Mutating a nanobody against a Ciona intestinalis protein

The target is coiled-coil-helix-coiled-coil-helix domain-containing protein 7 from Ciona intestinalis.

Target sequence: MAGKKTTNYFNRDVNPCVEEQKESIACLEGNNYKKDKCNIPFANYQECVGFWKNVSRKRNQQGIQPAIPTLSEQEQIKRFLGDKLPYIALSDS

Starting nanobody, numbered sequentially along the chain: QVQLQESGGGLVQAGGSLRLSCAASGSIESFYYMGWYRQAPGKQREFVAISTSRGTRYAGSVKGRFTISRDNAKNTVYLQMNSLEPEDTAVYYCNVRLGSGRYWGQGTQVTVSA

In silico complex, binder last:
């Protein structure tokens, strides 16, 4: 990553799982912060994080940049996988 | 084990409407994610709509024409389909997330004739 990609700290803030994270937070807020009521959205968020970490790792190993996919690339991957995506996507495609 | 029963499919002329229902039964708990997918012949199953605690989300191809709603007391999700087009022809599947698993109904056929 070249010095011009220090602008990449803004790209580092691209979180493929923002909506899934918001859903888990909304569950906590709606359940008086009782974590055991929110296992389903927690699991979905963790599955999302794990999936995109694996995608980024594979892209990095193949020399593909940016390793964290862009929003357009994220949508292409989600559309390609369809129901094989290992989490329930909450962002629009 | 959870059982899902879809109903409401059928044959309709283009421009018409159908309402699909999916009732969940078995070991009943709050279903956090309930939604609809569809599969046309020779294609993979694709997302249509989902209901969550924060709201609803739709595939771009059905936005403005389809409306998902749910009745938590009955563990039932609905899909109101308006302005149907022949390209909406597919088997429609209910999907829920319960625990670590995703559960699918057997599907209901929707056929839209020109």
């Amino acid at each position: 990553m070249a010095g011009k990609k220090t602008t990449n700290y803004f790209n580092r803030d691209v979180n493929p799982c923002v909506e899934e994270q918001k859903e888990s937070i909304a569950c906590l807020e709606g359940n008086n912060y009782k974590k055991d009521k929110c296992n389903i959205p927690f699991a979905n968020y963790q599955e999302c994080v794990g999936f995109w970490k694996n995608v980024s790792r594979k892209r990095n190993q193949q020399g593909i940049q940016p390793a964290i996919p862009t929003l357009s690339e994220q949508e292409q991957i989600k559309r390609f996988l369809g129901d094989k995506l290992p989490y329930i996507a909450l962002s629009d495609s | 084990q959870v059982q899902l029963q879809e109903s409401g499919g059928g044959l309709v002329q283009a421009g018409g409407s159908l309402r699909l229902s999916c009732a969940a039964s078995g070991s009943i708990e709050s279903f956090y994610y309930m939604g609809w997918y569809r599969q046309a012949p020779g294609k993979q199953r694709e997302f249509v709509a989902i209901s969550t605690s924060r709201g609803t989300r739709y595939a771009g191809s059905v936005k403005g024409r389809f409306t998902i709603s749910r009745d938590n007391a009955k563990n039932t999700v609905y899909l109101q389909m308006n302005s149907l087009e022949p390209e909406d022809t597919a088997v429609y599947y209910c999907n829920v997330r319960l625990g670590s698993g995703r559960y699918w109904g057997q599907g209901t056929q929707v056929t839209v004739s020109a």

None of these binders has been made or tested, so every structure and binding effect here is a computed prediction.

1. Does glutamine in place of the binder's Arg54, in CDR2, hurt binding? No, it is predicted to help. Arginine forms a salt bridge with target Glu19 and lies against Lys22, Glu23 and Ala26. The shorter, neutral glutamine rests on Glu23, Ala26 and Cys27 of that helix. Binder Arg57 gains a salt bridge to target Glu23, which may repay the lost one, and framework residues Gln44 and Phe47 pick up target Arg79 and Ser91. This variant becomes the incumbent, the design on which further mutations are made.

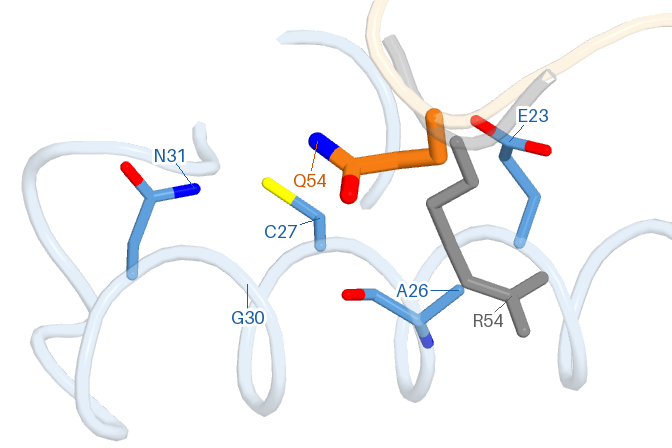
Glutamine (orange) in place of Arg54 (gray, old binder laid onto the new pose), with target Glu23, Ala26 and Cys27 (blue). These views use one predicted model apiece and draw its polar contacts as dashes; a bond that most other predictions lack is treated as absent in the text.

2. Up, down or flat: where does binding go with glycine in place of Gln54 and glutamate in place of Arg97, in CDR3? Far down, in the prediction. Glycine trades the helix packing for a backbone hydrogen bond to target Glu23. Glutamate still touches target Ile88 but loses arginine's hydrogen bond to Asn44 and salt bridge to Glu47. Charge repulsion may contribute, though neither mutation can be blamed alone.

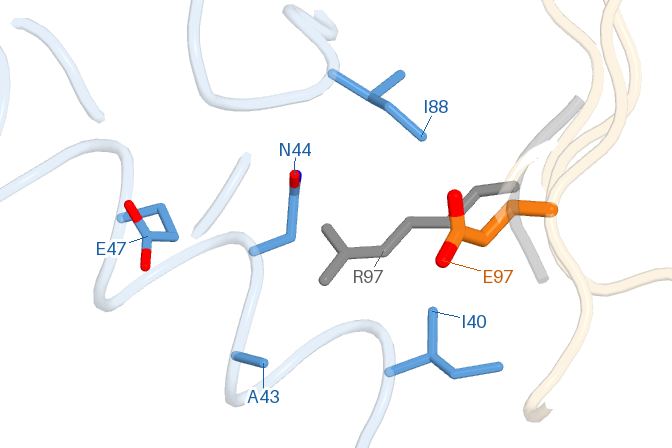
Glutamate in place of Arg97, with target Asn44, Glu47 and Ile88.

3. Will lysine in place of Arg57, in CDR2, let the binder engage more strongly? No, less strongly, as modelled. Lysine keeps the salt bridge to target Glu19 and the contact with Leu90, but lets go of Glu23. Arginine's broad guanidinium group can probably span two acids where lysine's single amine serves only one.

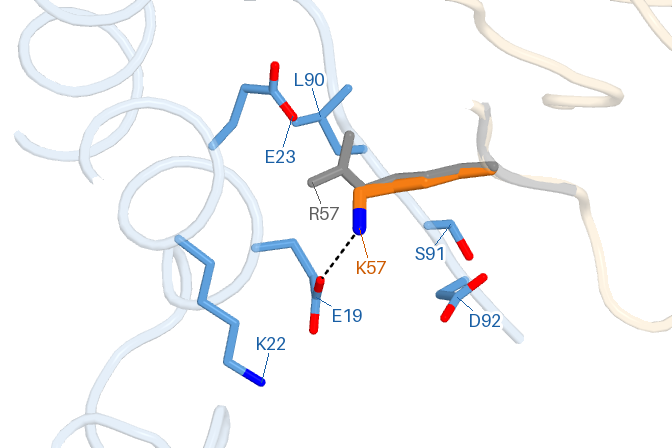
Lysine in place of Arg57, with target Glu19, Glu23 and Leu90.

4. Does asparagine in place of Arg97 hurt? Yes, predicted binding weakens. The residue stays against target Ile88 but no longer bonds to Asn44 or Glu47, and the framework loses its hold on target Arg79 and Ser91. Which of these losses matters is unclear.

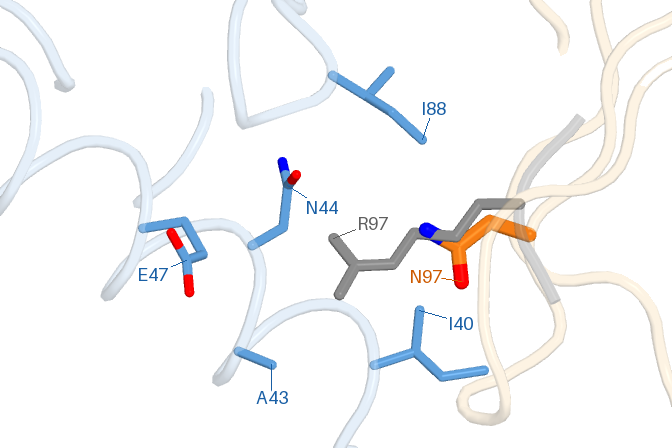
Asparagine in place of Arg97, with target Asn44, Glu47 and Ile88.

5. Does valine in place of Arg97 send binding up, send it down or leave it flat? Sharply down, by the computation. Valine meets target Ile40 and Ile88, a reasonable hydrophobic match, but the bonds to Asn44 and Glu47 go and the whole binder shifts. In CDR1, Tyr32 leaves target Glu23 to hydrogen-bond with the backbone of Lys37. That rearrangement may cost more than the local packing returns.

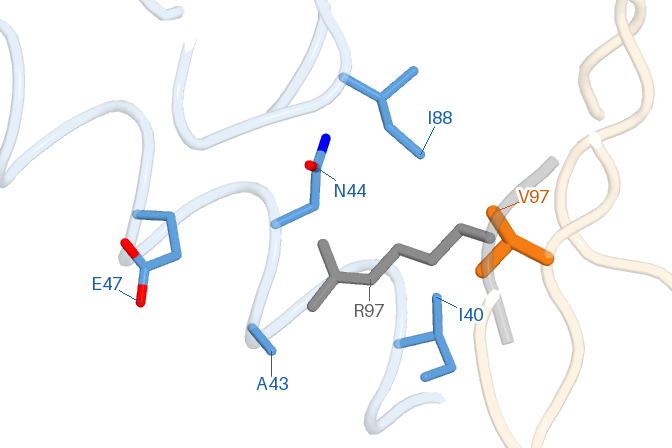
Valine in place of Arg97, with target Ile40, Asn44 and Ile88.

6. Will proline in place of Ser53, in CDR2, together with aspartate in place of Leu98, in CDR3, give a stronger grip? Yes, a stronger one is predicted. The contacts explain little: position 53 has no lasting partner before or after, and Asp98 only grazes target Ile40. Binder Arg97 adds packing against target Asn44, while Phe47 leaves target Ser91. Proline might stiffen its loop, but the two effects cannot be separated. Both mutations enter the incumbent.

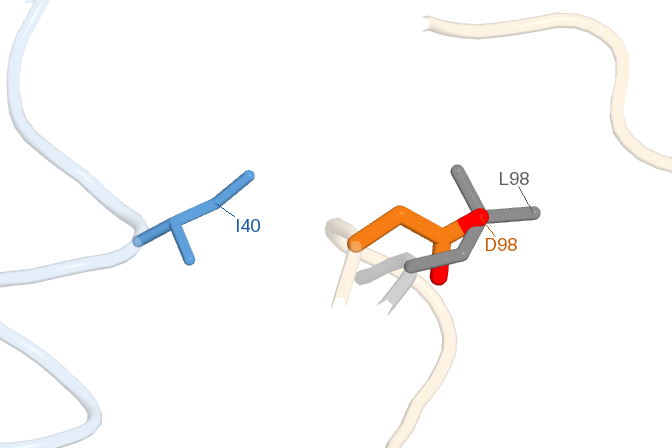
Aspartate in place of Leu98, with target Ile40.

7. Does isoleucine in place of Tyr33, in CDR1, harm binding? Yes, the predicted loss is large. Tyrosine reaches from target Ile40, Pro41 and Asn44 on a helix to Ile88 and Leu90 on a loop. Isoleucine keeps the last three but misses Ile40 and Pro41. Hydrophobicity alone seems insufficient without the ring's reach.

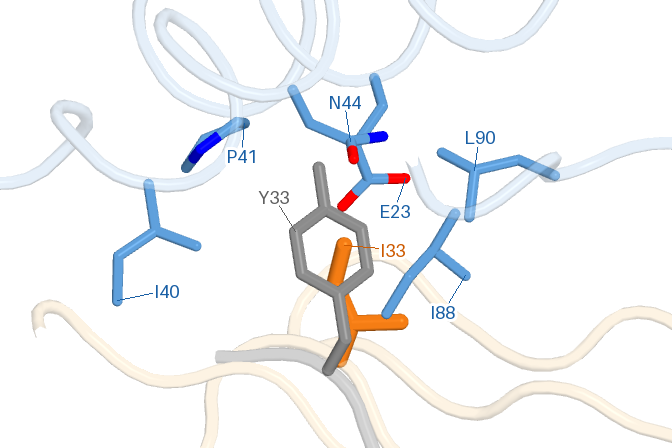
Isoleucine in place of Tyr33, with target Ile40, Pro41, Asn44, Ile88 and Leu90.

8. Up, down or flat for alanine in place of Arg97? Up, the prediction says. Alanine keeps only target Ile88, giving up Ile40, Asn44 and the Glu47 salt bridge, so arginine's polar bonds appear dispensable. Elsewhere, binder Phe47 regains target Ser91 and binder Arg57 adds a hydrogen bond to the backbone of target Glu19, though binder Arg102 leaves target Pro86. A methyl group may let the surfaces settle where the larger asparagine and valine do not, although those were tried before positions 53 and 98 changed. This is the new incumbent.

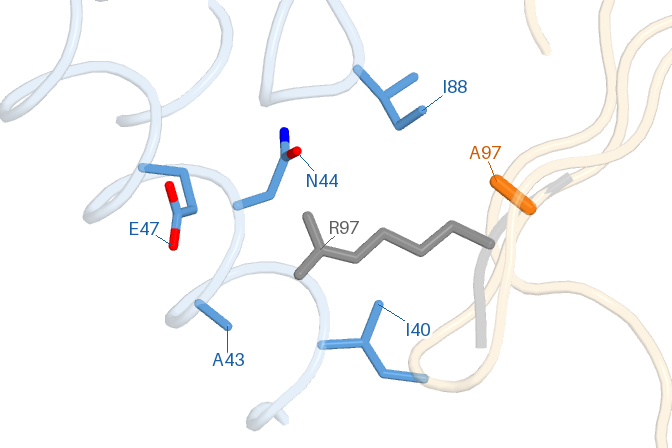
Alanine in place of Arg97, with target Ile40, Asn44, Glu47 and Ile88.

9. Will aspartate in place of Tyr32 make the binder hold more strongly? No, far less strongly in the prediction, which finds no reliable pose. Tyrosine hydrogen-bonds to target Glu23 and lies against it, Ile40 and Pro41. Aspartate removes the ring and would bring a negative charge near that glutamate, both plausible costs.

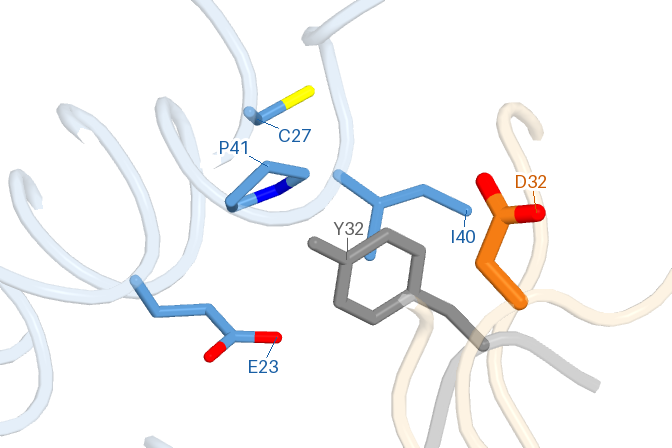
Aspartate in place of Tyr32, with target Glu23, Ile40 and Pro41.

10. With arginine in place of Asp98, is binding up, down or flat? Flat, as computed. Either residue merely brushes target Ile40, which suggests that charge matters little here. New hydrogen bonds from binder Arg102 to the backbone of target Tyr87, and from binder Trp104 to target Asp83, bring no clear benefit. The incumbent keeps Asp98.

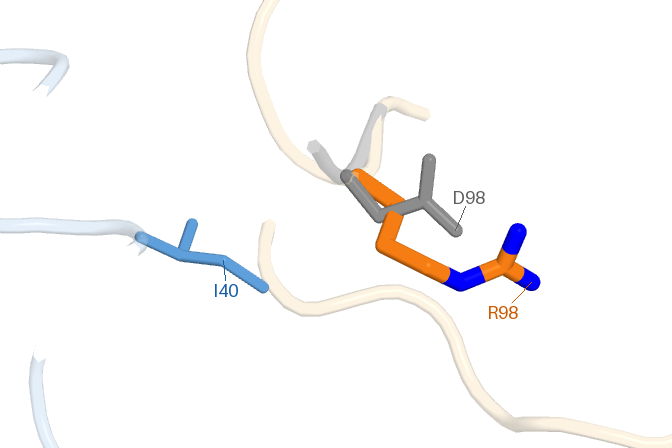
Arginine in place of Asp98, with target Ile40.

11. Does valine in place of Arg57 hurt? Yes, it lowers expected binding. Valine touches target Leu90 and Ser91, but cannot supply the salt bridges to Glu19 and Glu23 or the hydrogen bond to the Glu19 backbone. The framework contacts with target Arg79 and Ser91 also disappear. This acidic patch apparently prefers a positive partner.

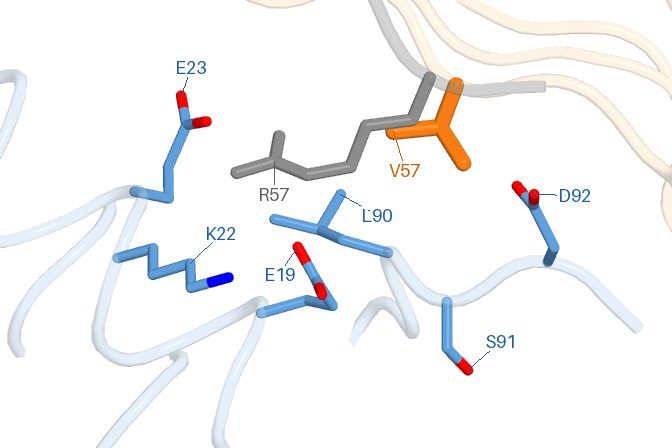
Valine in place of Arg57, with target Glu19, Glu23, Leu90 and Ser91.

12. Will alanine in place of Tyr32 strengthen the interaction? No, it is predicted to be much weaker, and the binder cannot be placed with confidence. Alanine adds no charge, so simply losing the ring and hydroxyl that meet target Glu23, Ile40 and Pro41 seems enough to unsettle the interface.

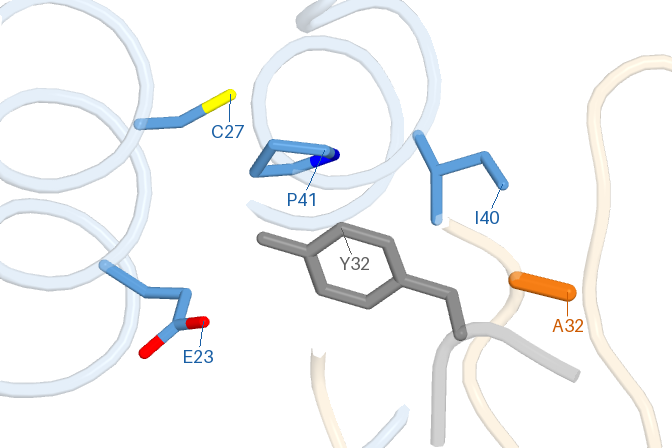
Alanine in place of Tyr32, with target Glu23, Ile40 and Pro41.

13. Does binding suffer with histidine in place of Tyr32 and lysine in place of Arg102, in CDR3? Yes, heavily, as modelled. Histidine keeps the hydrogen bond to target Glu23 and still meets Ile40 and Pro41, but no longer packs against Glu23. Lysine retains target Ile88 and adds a hydrogen bond to the Leu85 backbone, while binder Arg57 loses its bond to the backbone of target Glu19. These modest changes hardly explain so large a fall, and neither mutation is tried alone.

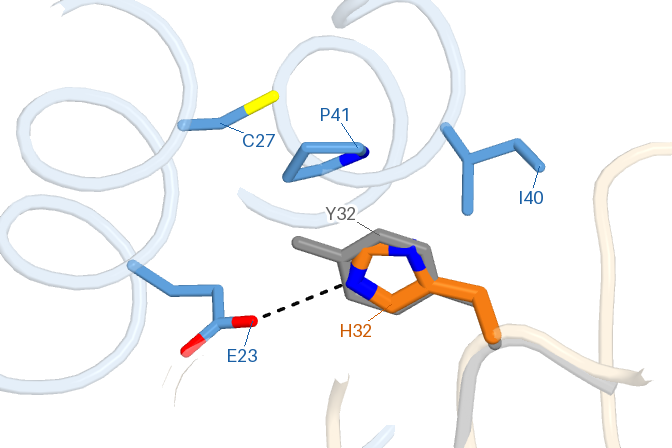
Histidine in place of Tyr32, with target Glu23, Ile40 and Pro41.

14. Up, down or flat for leucine in place of Tyr33 plus tryptophan in place of Ile50, in CDR2? Steeply down in the prediction, with no dependable pose. In the incumbent, both original residues lean on target Leu90. Leucine may lack tyrosine's reach, or tryptophan may crowd this shared spot, but the pairing leaves that open.

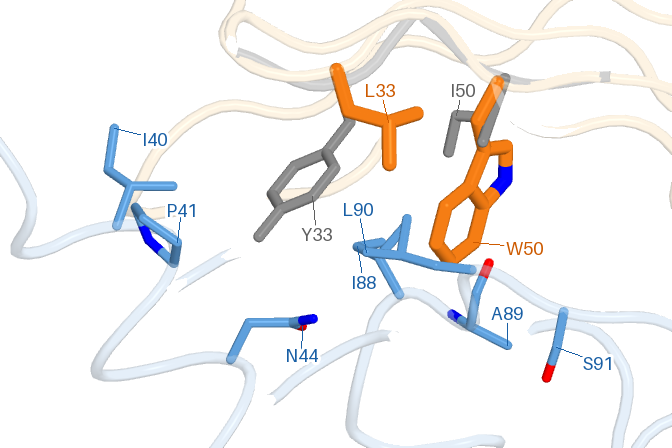
Leucine in place of Tyr33 and tryptophan in place of Ile50, laid onto the earlier pose, with target Ile40, Ile88 and Leu90.

15. Will arginine in place of Tyr32 and leucine in place of Arg57 tighten binding? No, computed binding is far weaker, and no trustworthy arrangement emerges. Both original residues bond to target Glu23. An arginine at 32 could in principle pair with that acid, but it apparently cannot make up for the two partners removed.

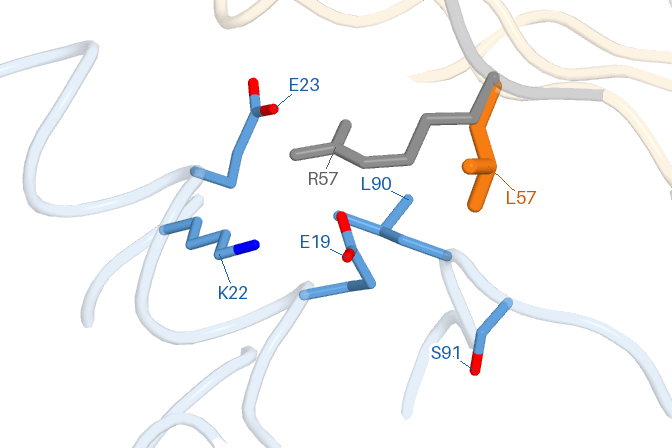
Leucine in place of Arg57, laid onto the earlier pose, with target Glu19, Glu23 and Leu90.

16. Does isoleucine in place of Arg57 hurt? Yes, predicted binding drops a long way. As with valine, the contact with target Leu90 survives while the bonds to Glu19 and Glu23 vanish, and binder Phe47 leaves target Ser91. The missing charge is again a likely cause, though the contacts do not show why isoleucine costs more than valine.

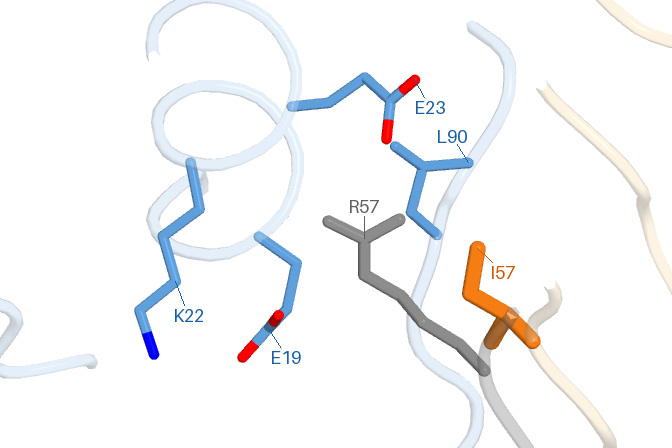
Isoleucine in place of Arg57, with target Glu19, Glu23 and Leu90.

17. Which way does binding move, if at all, with alanine in place of Tyr32 and tyrosine in place of Thr52, in CDR2? Far down, as modelled. The new tyrosine lies against target Glu23 and Leu90, but both original hydrogen bonds to Glu23 are gone, and Ala32 scarcely reaches target Ile40. The binder shifts, gaining framework contacts with target Asp83 and losing those with Arg79 and Ser91. Ala32 is already very costly alone, and a ring at 52 does not rescue it.

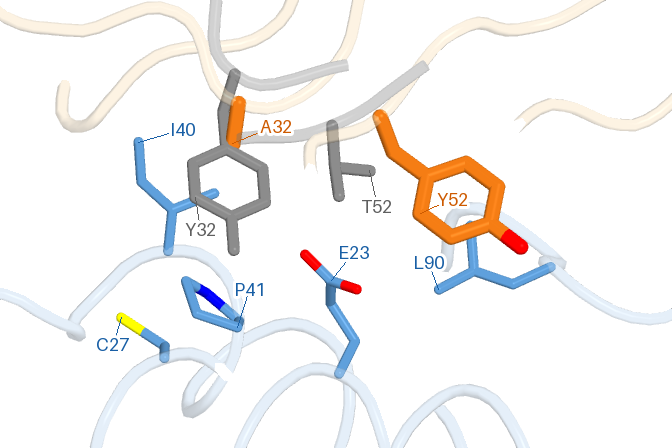
Alanine in place of Tyr32 and tyrosine in place of Thr52, with target Glu23, Ile40 and Leu90.

18. Will phenylalanine in place of Tyr32 let the binder engage more strongly? No, much less strongly, by the prediction. Only a hydroxyl is removed, and the ring still rests on target Ile40 and Pro41. Yet both the hydrogen bond and the packing with target Glu23 go, as does binder Arg57's bond to the backbone of target Glu19. The site seems to need ring and hydroxyl together.

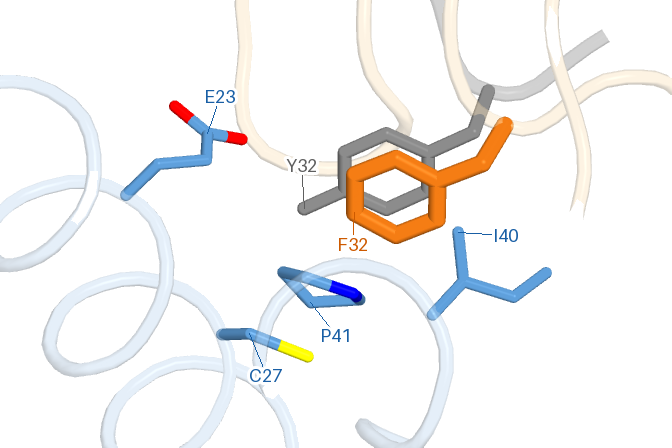
Phenylalanine in place of Tyr32, with target Glu23, Ile40 and Pro41.

The best design is variant 8, with proline in place of Ser53, glutamine in place of Arg54, alanine in place of Arg97 and aspartate in place of Leu98. It is predicted to bind far better than the starting nanobody, and its interface is modelled with confidence.

Final sequence: QVQLQESGGGLVQAGGSLRLSCAASGSIESFYYMGWYRQAPGKQREFVAISTPQGTRYAGSVKGRFTISRDNAKNTVYLQMNSLEPEDTAVYYCNVADGSGRYWGQGTQVTVSA

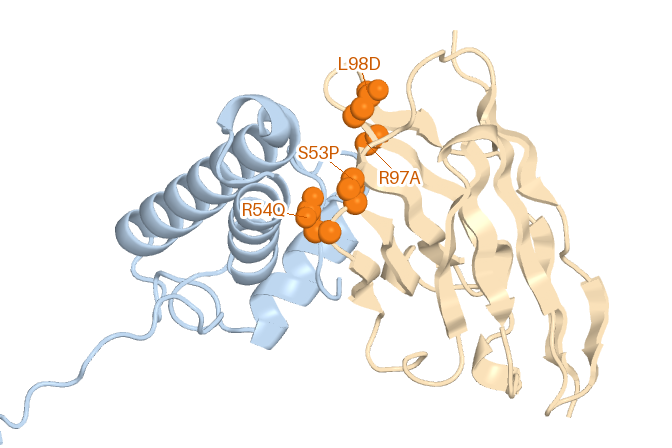
The final complex, with the target pale blue, the binder pale orange and the side chains that differ from the start as orange spheres.

What, then, does this target want? The predictions favor a binder that surrounds target Glu23, with hydrogen bonds from Tyr32 and Thr52, packing from a neutral Gln54, and an arginine at 57 that also bridges to target Glu19. They favor a second tyrosine, at 33, to span target Ile40, Asn44, Ile88 and Leu90, with binder Ile50 alongside. Against target Ile88, alanine does best among the residues tried at 97, while 98 accepts either charge. Framework residues Gln44, Glu46, Phe47 and Trp104 extend the modelled interface along the target's C-terminal stretch, though no mutation probes them.

The predictions argue against replacing either tyrosine, even with phenylalanine at 32, against lysine or branched hydrophobic residues at 57, and against valine or asparagine at 97. They also caution against keeping a salt bridge for its own sake, since the improvements at 54 and 97 each give one up.